Client: The target is the bacterial tRNA 2-thiouridine synthesizing protein E: MPIIEYGSLKINVDDEGYLVNFDDWNEQVACALAEREGIEELTKERIDILKFVRDYYKKYNYFPILNAVCRNVHQPKNCVNEQFMDPLTAWKLAGLPKPDEDVINIIEYGQTPT

My starting minibinder has 81 residues: NERERERERERAFLRFLLFLMAEKIKSGTITADEHKSFHLIFAYHFDYSDDDELDEILEIFERLFEEAHELIERQRRRRRQ

Predicted starting complex, target first:
């Protein structure tokens, strides 16, 4: 099981980069995950998205609908794709558990504008 | 055109889902499994186009989803007591 080191911080992730312990997450952990995923800077806009996504998941145990995220953090539509390139990357950086395959398909497939 | 008609059918389907959610909340019959199913089905069919109608649909969904959550949690607390 890989450990990401970020300064003195040691972070347990699984083989696919998902945070192992949901409650270990904080902004510093998010920065470490972002570096691994190639996100250069966690701006306020990015952090606002990650915090909303975590709060939503803590409340409902579901992954949020993307435009609901953007509306609630007062960012333009499609904000998750614009800030993180794809929603699955945002979920990883938020420290959410890996979604089931059906949910991944909805996240990746059903969220492309038509 | 065909793309626009497809979007109209998707909106009609989403509004039907909202109606079903509202009826099951009103009757008190919504279950935790149905709550999860409504979320997944809605997310699968939701079109991310920039459209005032879809904004309204999403807002209604969020309200109903929260209301259903509170109803289900209230029922769970009653069973535990």

Where does it sit?

Consultant: The binder's second and third helices and their connecting loop cover the target's stretch from Tyr56 to Lys77, and reach across to its helix around Ile106. All structures and binding effects here are predicted by computation rather than measured.

Client: What does Y44H do in the second helix?

Consultant: The prediction is essentially level, so the starting design remains the current lead. Tyr44 rests on target Ile106, whereas histidine leans on target Gln111, apparently an even trade.

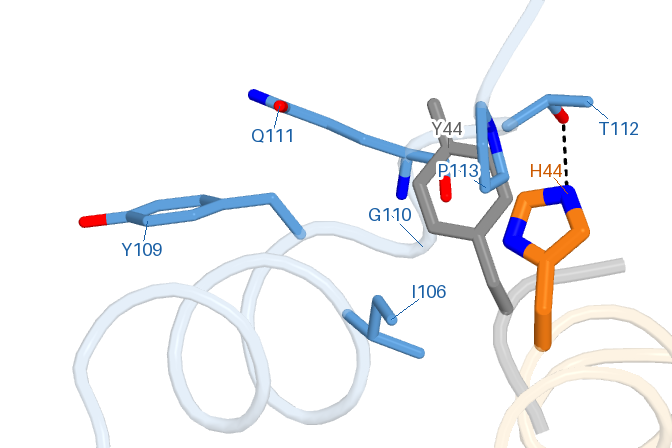
Y44H near target Ile106 and Gln111, with the old side chain gray, the new one orange and target residues blue. Here and below, any dashes link polar atoms that lie close in one sampled model; some don't hold up in repeat predictions, and the text doesn't count them.

Client: And L40M, F42Y and E59R together?

Consultant: This mutant ties with the current lead by the score and is set aside. Met40 preserves leucine's contact with target Ile106, while Tyr42 and Arg59 loosen their positions' hold on target Ile65 and Arg71.

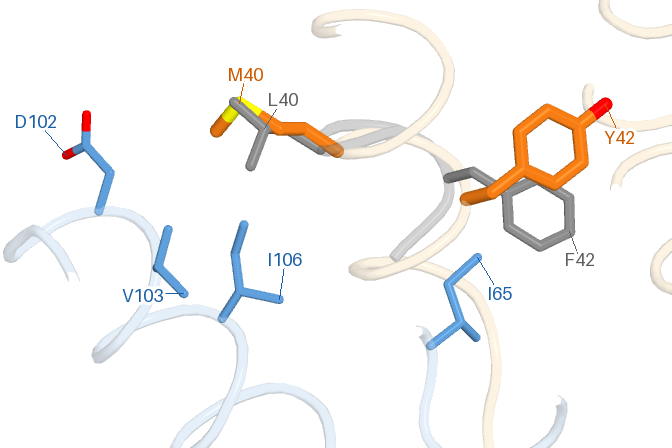
L40M and F42Y with target Ile65 and Ile106.

Client: How about H39Y?

Consultant: It is a poorer predicted binder. His39 hydrogen-bonds to target Tyr56 and the backbone of target Phe63. Tyrosine keeps the backbone bond and adds packing, but loses Tyr56. Its larger ring may fit awkwardly, since binder Lys36 also loses its backbone bond to target Tyr62.

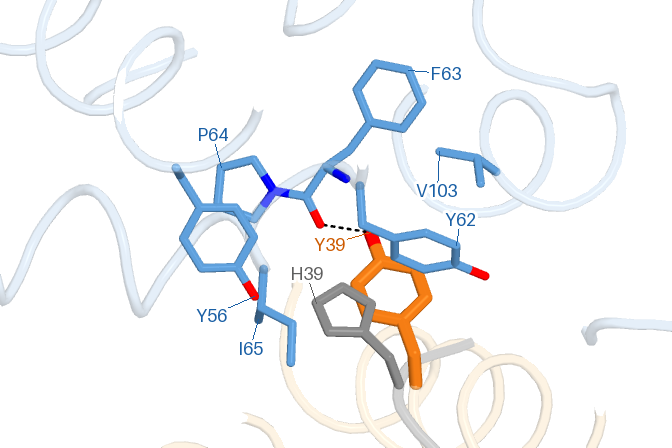
H39Y among target Tyr56, Tyr62, Phe63 and Ile65.

Client: What of F46I, F65R and E70S?

Consultant: They come out behind in the prediction. Ile46 packs against target Ile65, and Ser70 gives up a marginal contact. Binder Phe65 lies against target Tyr60 and Tyr62; arginine keeps Tyr60 and bonds to Tyr56 instead. A charge may suit that aromatic patch poorly, though the substitutions cannot be separated.

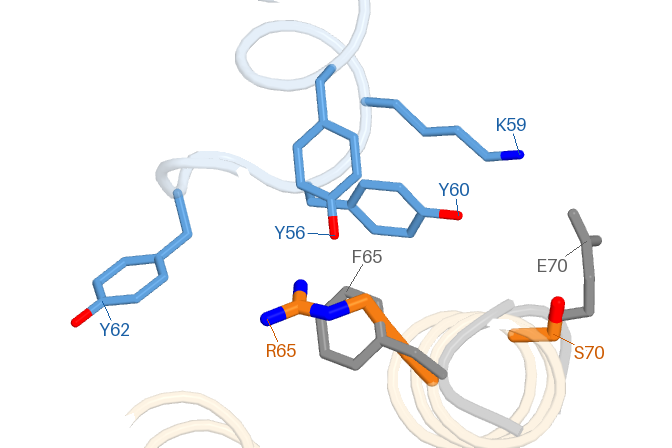
F65R and E70S near target Tyr56, Lys59, Tyr60 and Tyr62.

Client: Suppose we make D47N.

Consultant: The modelled interface improves, and this becomes the current lead. Asp47 has no stable partner, but asparagine nestles against target Leu66 and hydrogen-bonds to its backbone. The likely reason is that an amide can donate a hydrogen bond, which a charged carboxylate cannot.

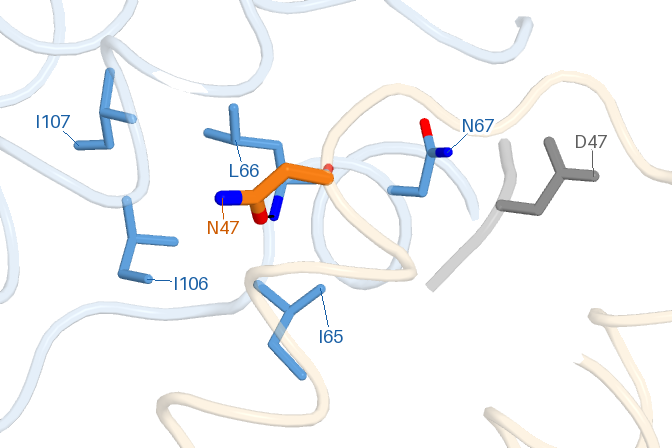
D47N beside target Leu66, with the old binder laid onto the new pose.

Client: What about F61Y in the third helix?

Consultant: It comes out ahead in the prediction and is carried forward. Both rings lean on target Ile65, the hydroxyl finds no target partner, and binder His39 loses its bond to target Tyr56. The contacts don't explain the gain.

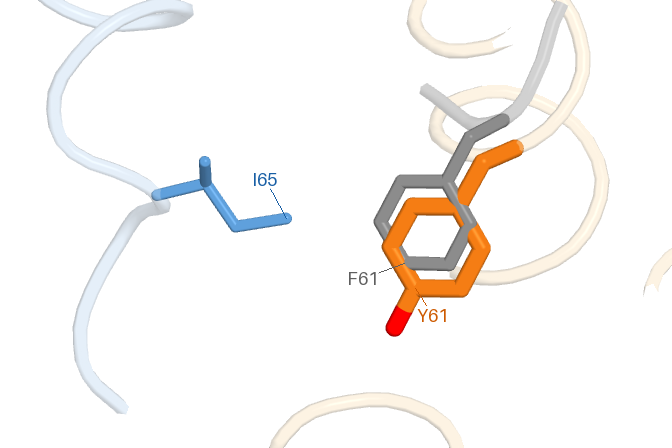
F61Y against target Ile65.

Client: And Y48W with E59K and F65N?

Consultant: That mutant is inferior by the score. In the binder's loop, Trp48 retains tyrosine's contacts and extends to target Asn81 and Pro87, while Lys59 settles against target Arg71. Asn65 bonds to target Tyr56 but offers target Tyr60 no ring. That lost ring or the adjacent positive charges could outweigh the extra contacts.

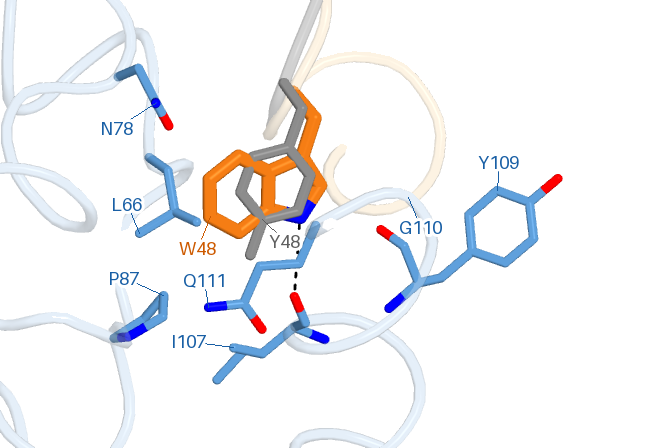
Y48W among target Leu66, Pro87, Ile107 and Gln111.

Client: How do H39K, A43L and L58P fare?

Consultant: They are predicted to destabilize the complex greatly. Lys39 keeps the bond to target Phe63's backbone, and Leu43 presses on target Ile65, which alanine only grazes. Pro58 loses leucine's contacts with target Ile65 and Ala68. Proline also disrupts helices, making it a plausible but unproven culprit.

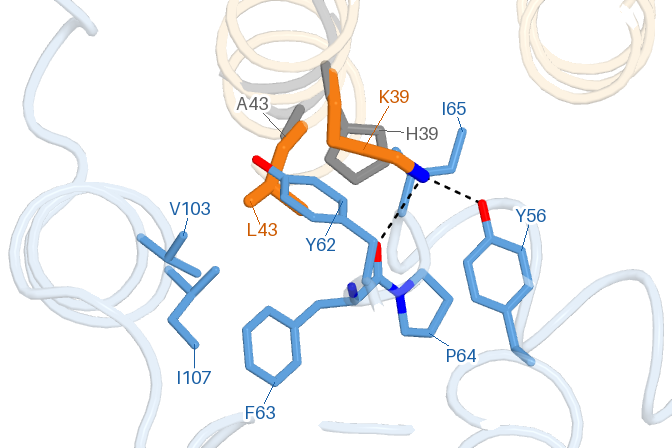
H39K and A43L near target Tyr56, Phe63 and Ile65.

Client: What happens with F42L, S49Y and E62F?

Consultant: The modelled interface deteriorates sharply. Position 42 stays marginal. Tyr49 reaches target Lys77 but loses serine's backbone bond to target Asn67, and Phe62 trades a salt bridge with target Arg71 for packing on target Tyr56. The rings probably fail to repay those polar losses.

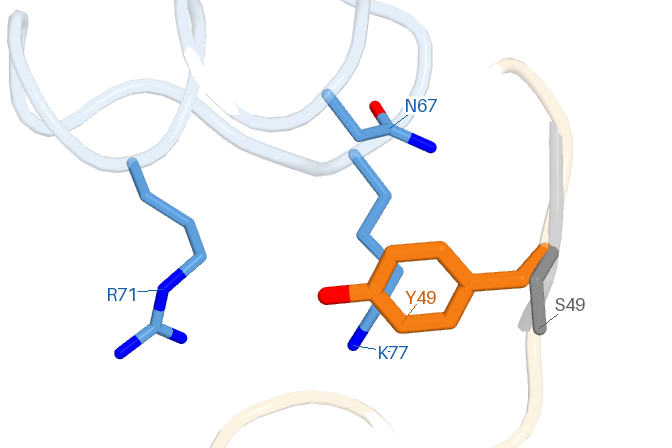
S49Y near target Asn67, Arg71 and Lys77.

Client: And Y44F alone?

Consultant: Predicted binding hardly moves, and Tyr44 stays. Phenylalanine still covers target Ile106 and Tyr109 but cannot hydrogen-bond to the latter, so that bond seems dispensable.

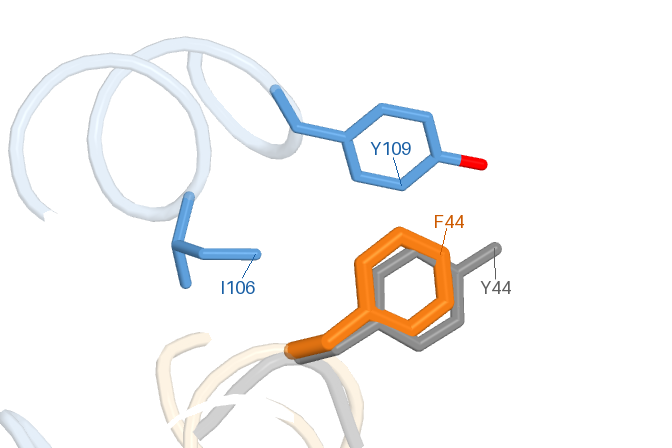
Y44F with target Ile106 and Tyr109.

Client: What does F46V do?

Consultant: It draws level in the prediction, leaving the current lead in place. Valine preserves both the packing on target Ile65 and the backbone bond to target Asn67, suggesting that a ring is unnecessary here.

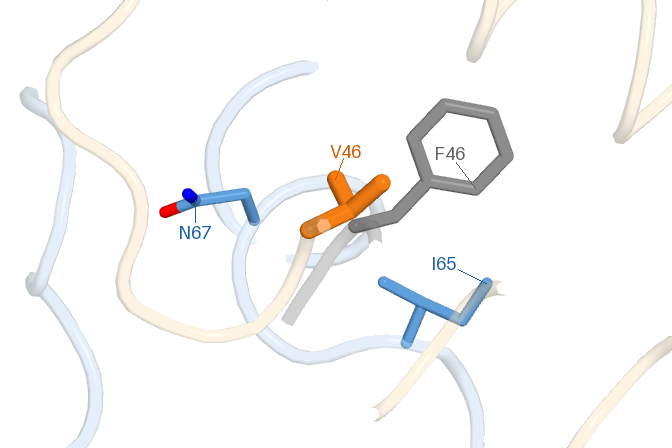
F46V beside target Ile65 and Asn67.

Client: How about H35L, K36R and F65H?

Consultant: This mutant is a better predicted binder and becomes the current lead. Arg36 keeps lysine's salt bridges to target Asp100 and Asp102 and adds a hydrogen bond to target Tyr62. His65 still lays a ring on target Tyr60, and position 35 has no lasting contact either way. Arginine's broad, bond-donating head may help, but its share is not isolated.

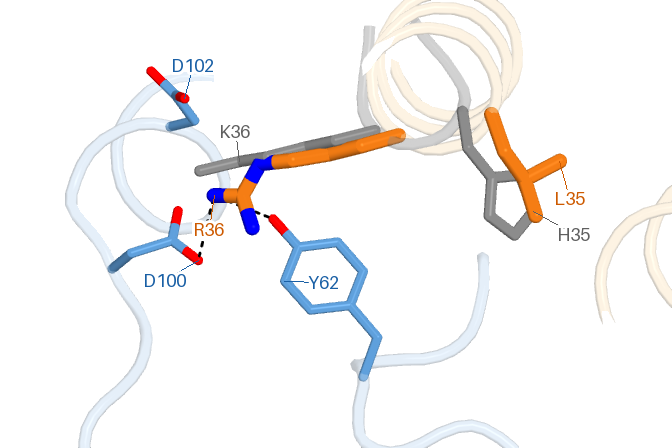
K36R and H35L near target Tyr62, Asp100 and Asp102.

Client: What about S49N, H65N and H69F?

Consultant: They fall far behind in the prediction. Asn49 retains the backbone bond to target Asn67. Asn65 leaves target Tyr60 to bond with target Tyr62, and Phe69 packs but loses histidine's bond to target Lys59's backbone. Weaker engagement of this patch may be responsible.

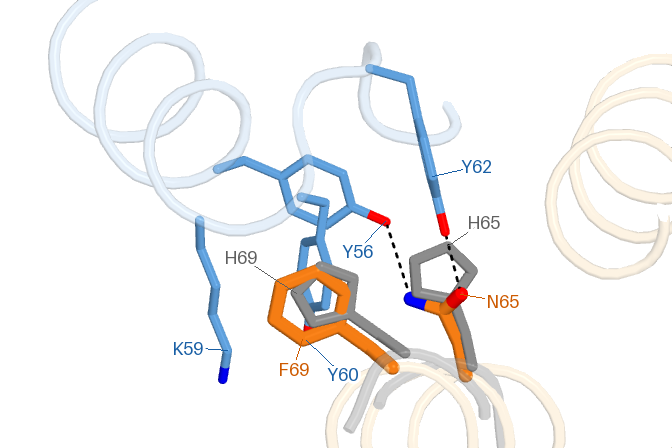
H69F and H65N near target Lys59, Tyr60 and Tyr62.

Client: And A43S?

Consultant: It is a much poorer predicted binder. Both residues only brush target Ile65 and Ile106, so direct contacts explain little. Elsewhere, binder Arg36 and His69 lose hydrogen bonds to the target. Perhaps the hydroxyl is costly between hydrophobic side chains, or serine weakens the helix.

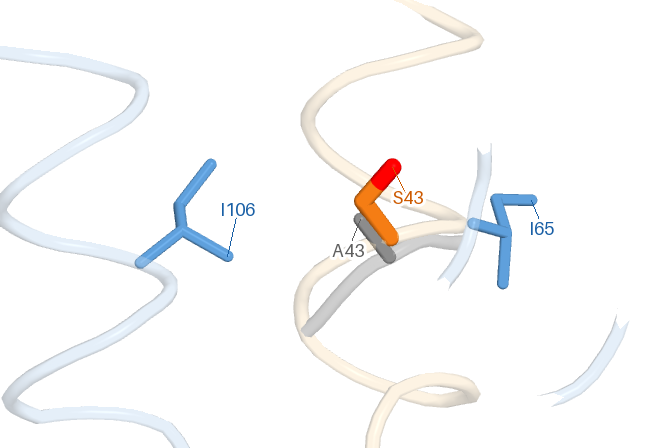
A43S with target Ile65 and Ile106.

Client: Consider F46Y, D52E and H69E.

Consultant: That combination is far inferior by the score. Tyr46 bonds to target Arg71 but loses the backbone bond to target Asn67. Glu52 drifts from target Lys77, and Glu69 loses histidine's bond to target Lys59's backbone. The two lost backbone bonds are reasonable suspects.

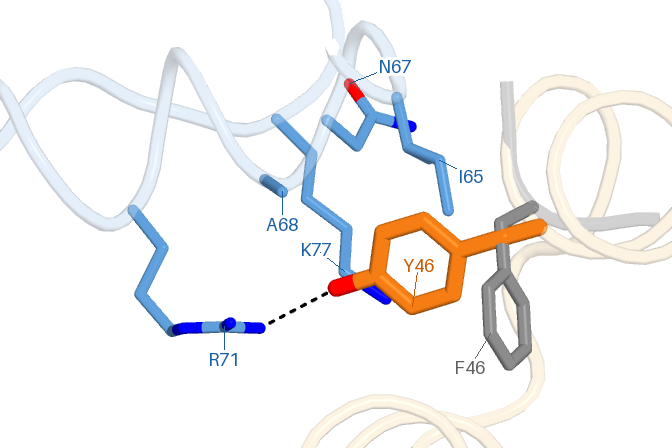
F46Y among target Ile65, Asn67 and Arg71.

Client: What of F46L, L54A and H65F?

Consultant: Together they are predicted to stabilize the complex, giving a new current lead. The restored Phe65 spans target Tyr60 and Tyr62, where histidine packs only against Tyr60. Leu46 leaves target Ile65 but keeps the backbone bond to target Asn67, and position 54 has no steady target partner. Broader aromatic packing may contribute, though no substitution can claim sole credit.

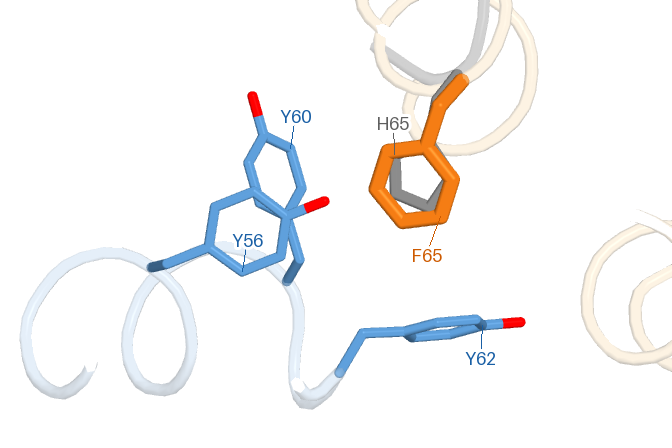
H65F with target Tyr56, Tyr60 and Tyr62.

Client: And H39F, N47L and E66I?

Consultant: The modelled interface deteriorates. Phe39 and Leu47 cannot hydrogen-bond to the backbones of target Phe63 and Leu66, and Ile66 forfeits a salt bridge to target Lys59. All three still pack, which suggests that hydrophobic contact cannot replace the polar links collectively.

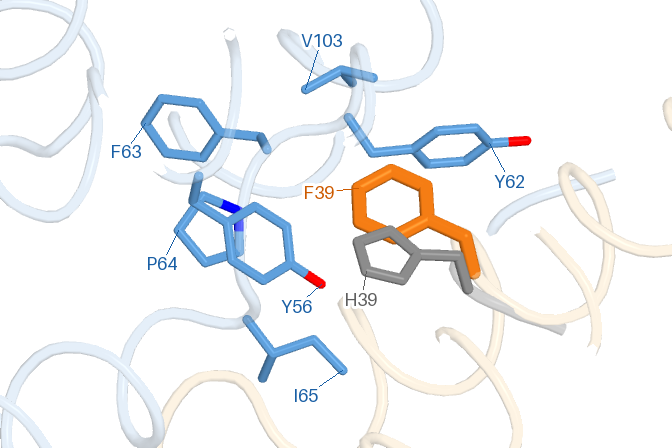
H39F among target Tyr62, Phe63 and Ile65.

Client: How do Y44E, L46H and D50R compare?

Consultant: They make a poorer predicted binder. Glu44 still touches target Ile106 and Tyr109, but with a charge in place of a ring, and loses the hydrogen bond. His46 keeps the backbone bond to target Asn67, while Arg50 brings positive charge near target Lys77. Either new charge could be unwelcome.

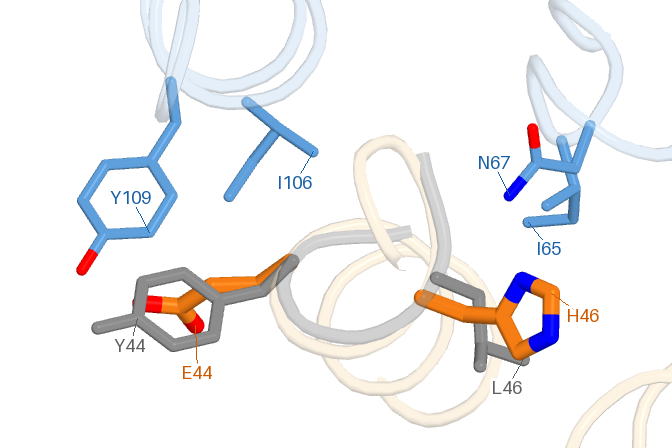
Y44E and L46H near target Asn67, Ile106 and Tyr109.

Client: What does reverting with Y61F do?

Consultant: The two are about equal by the score, so Tyr61 stays. Either ring contacts target Ile65. The hydroxyl's earlier advantage may therefore depend on the surrounding sequence.

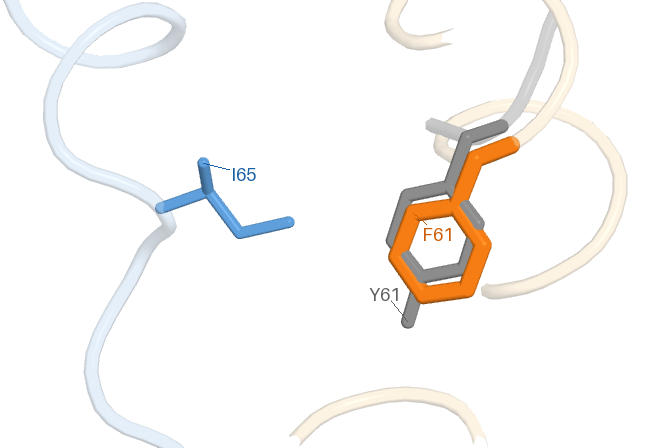
Y61F against target Ile65.

Client: Which design is best overall?

Consultant: The current lead, carrying H35L, K36R, F46L, D47N, L54A and F61Y. It is a far better predicted binder than the start, with a confidently modelled interface. Its sequence is: NERERERERERAFLRFLLFLMAEKIKSGTITADELRSFHLIFAYHLNYSDDDEADEILEIYERLFEEAHELIERQRRRRRQ

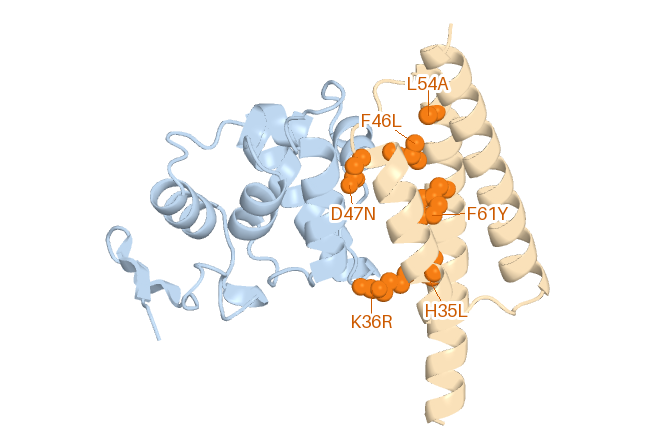
The final complex, with the target pale blue, the binder pale orange and side chains differing from the start as orange spheres.

Client: So what does this target want from a binder?

Consultant: The predictions favor polar groups that reach its backbone: binder Asn47 for target Leu66 and binder His39 for target Phe63, supported by main-chain bonds from binder positions 46 and 49 to target Asn67.

Around these they favor packing. Binder Phe65 covers target Tyr60 and Tyr62, binder Leu58 and a ring at 61 meet target Ile65, and binder Tyr48 lies against target Leu66 and Gln111. Position 44 accepts histidine, phenylalanine or tyrosine, and 46 accepts valine or leucine. Charges are complementary in the best model, with binder Arg36 facing target Asp100 and Asp102, and acidic binder residues facing target Lys59, Arg71 and Lys77.

The clearest things to avoid, judging from single substitutions, are serine at binder position 43, tyrosine at 39 and aspartate at 47. Combined mutants argue more tentatively against proline at 58, arginine or asparagine at 65, replacing His69, and trading salt bridges for hydrophobic bulk.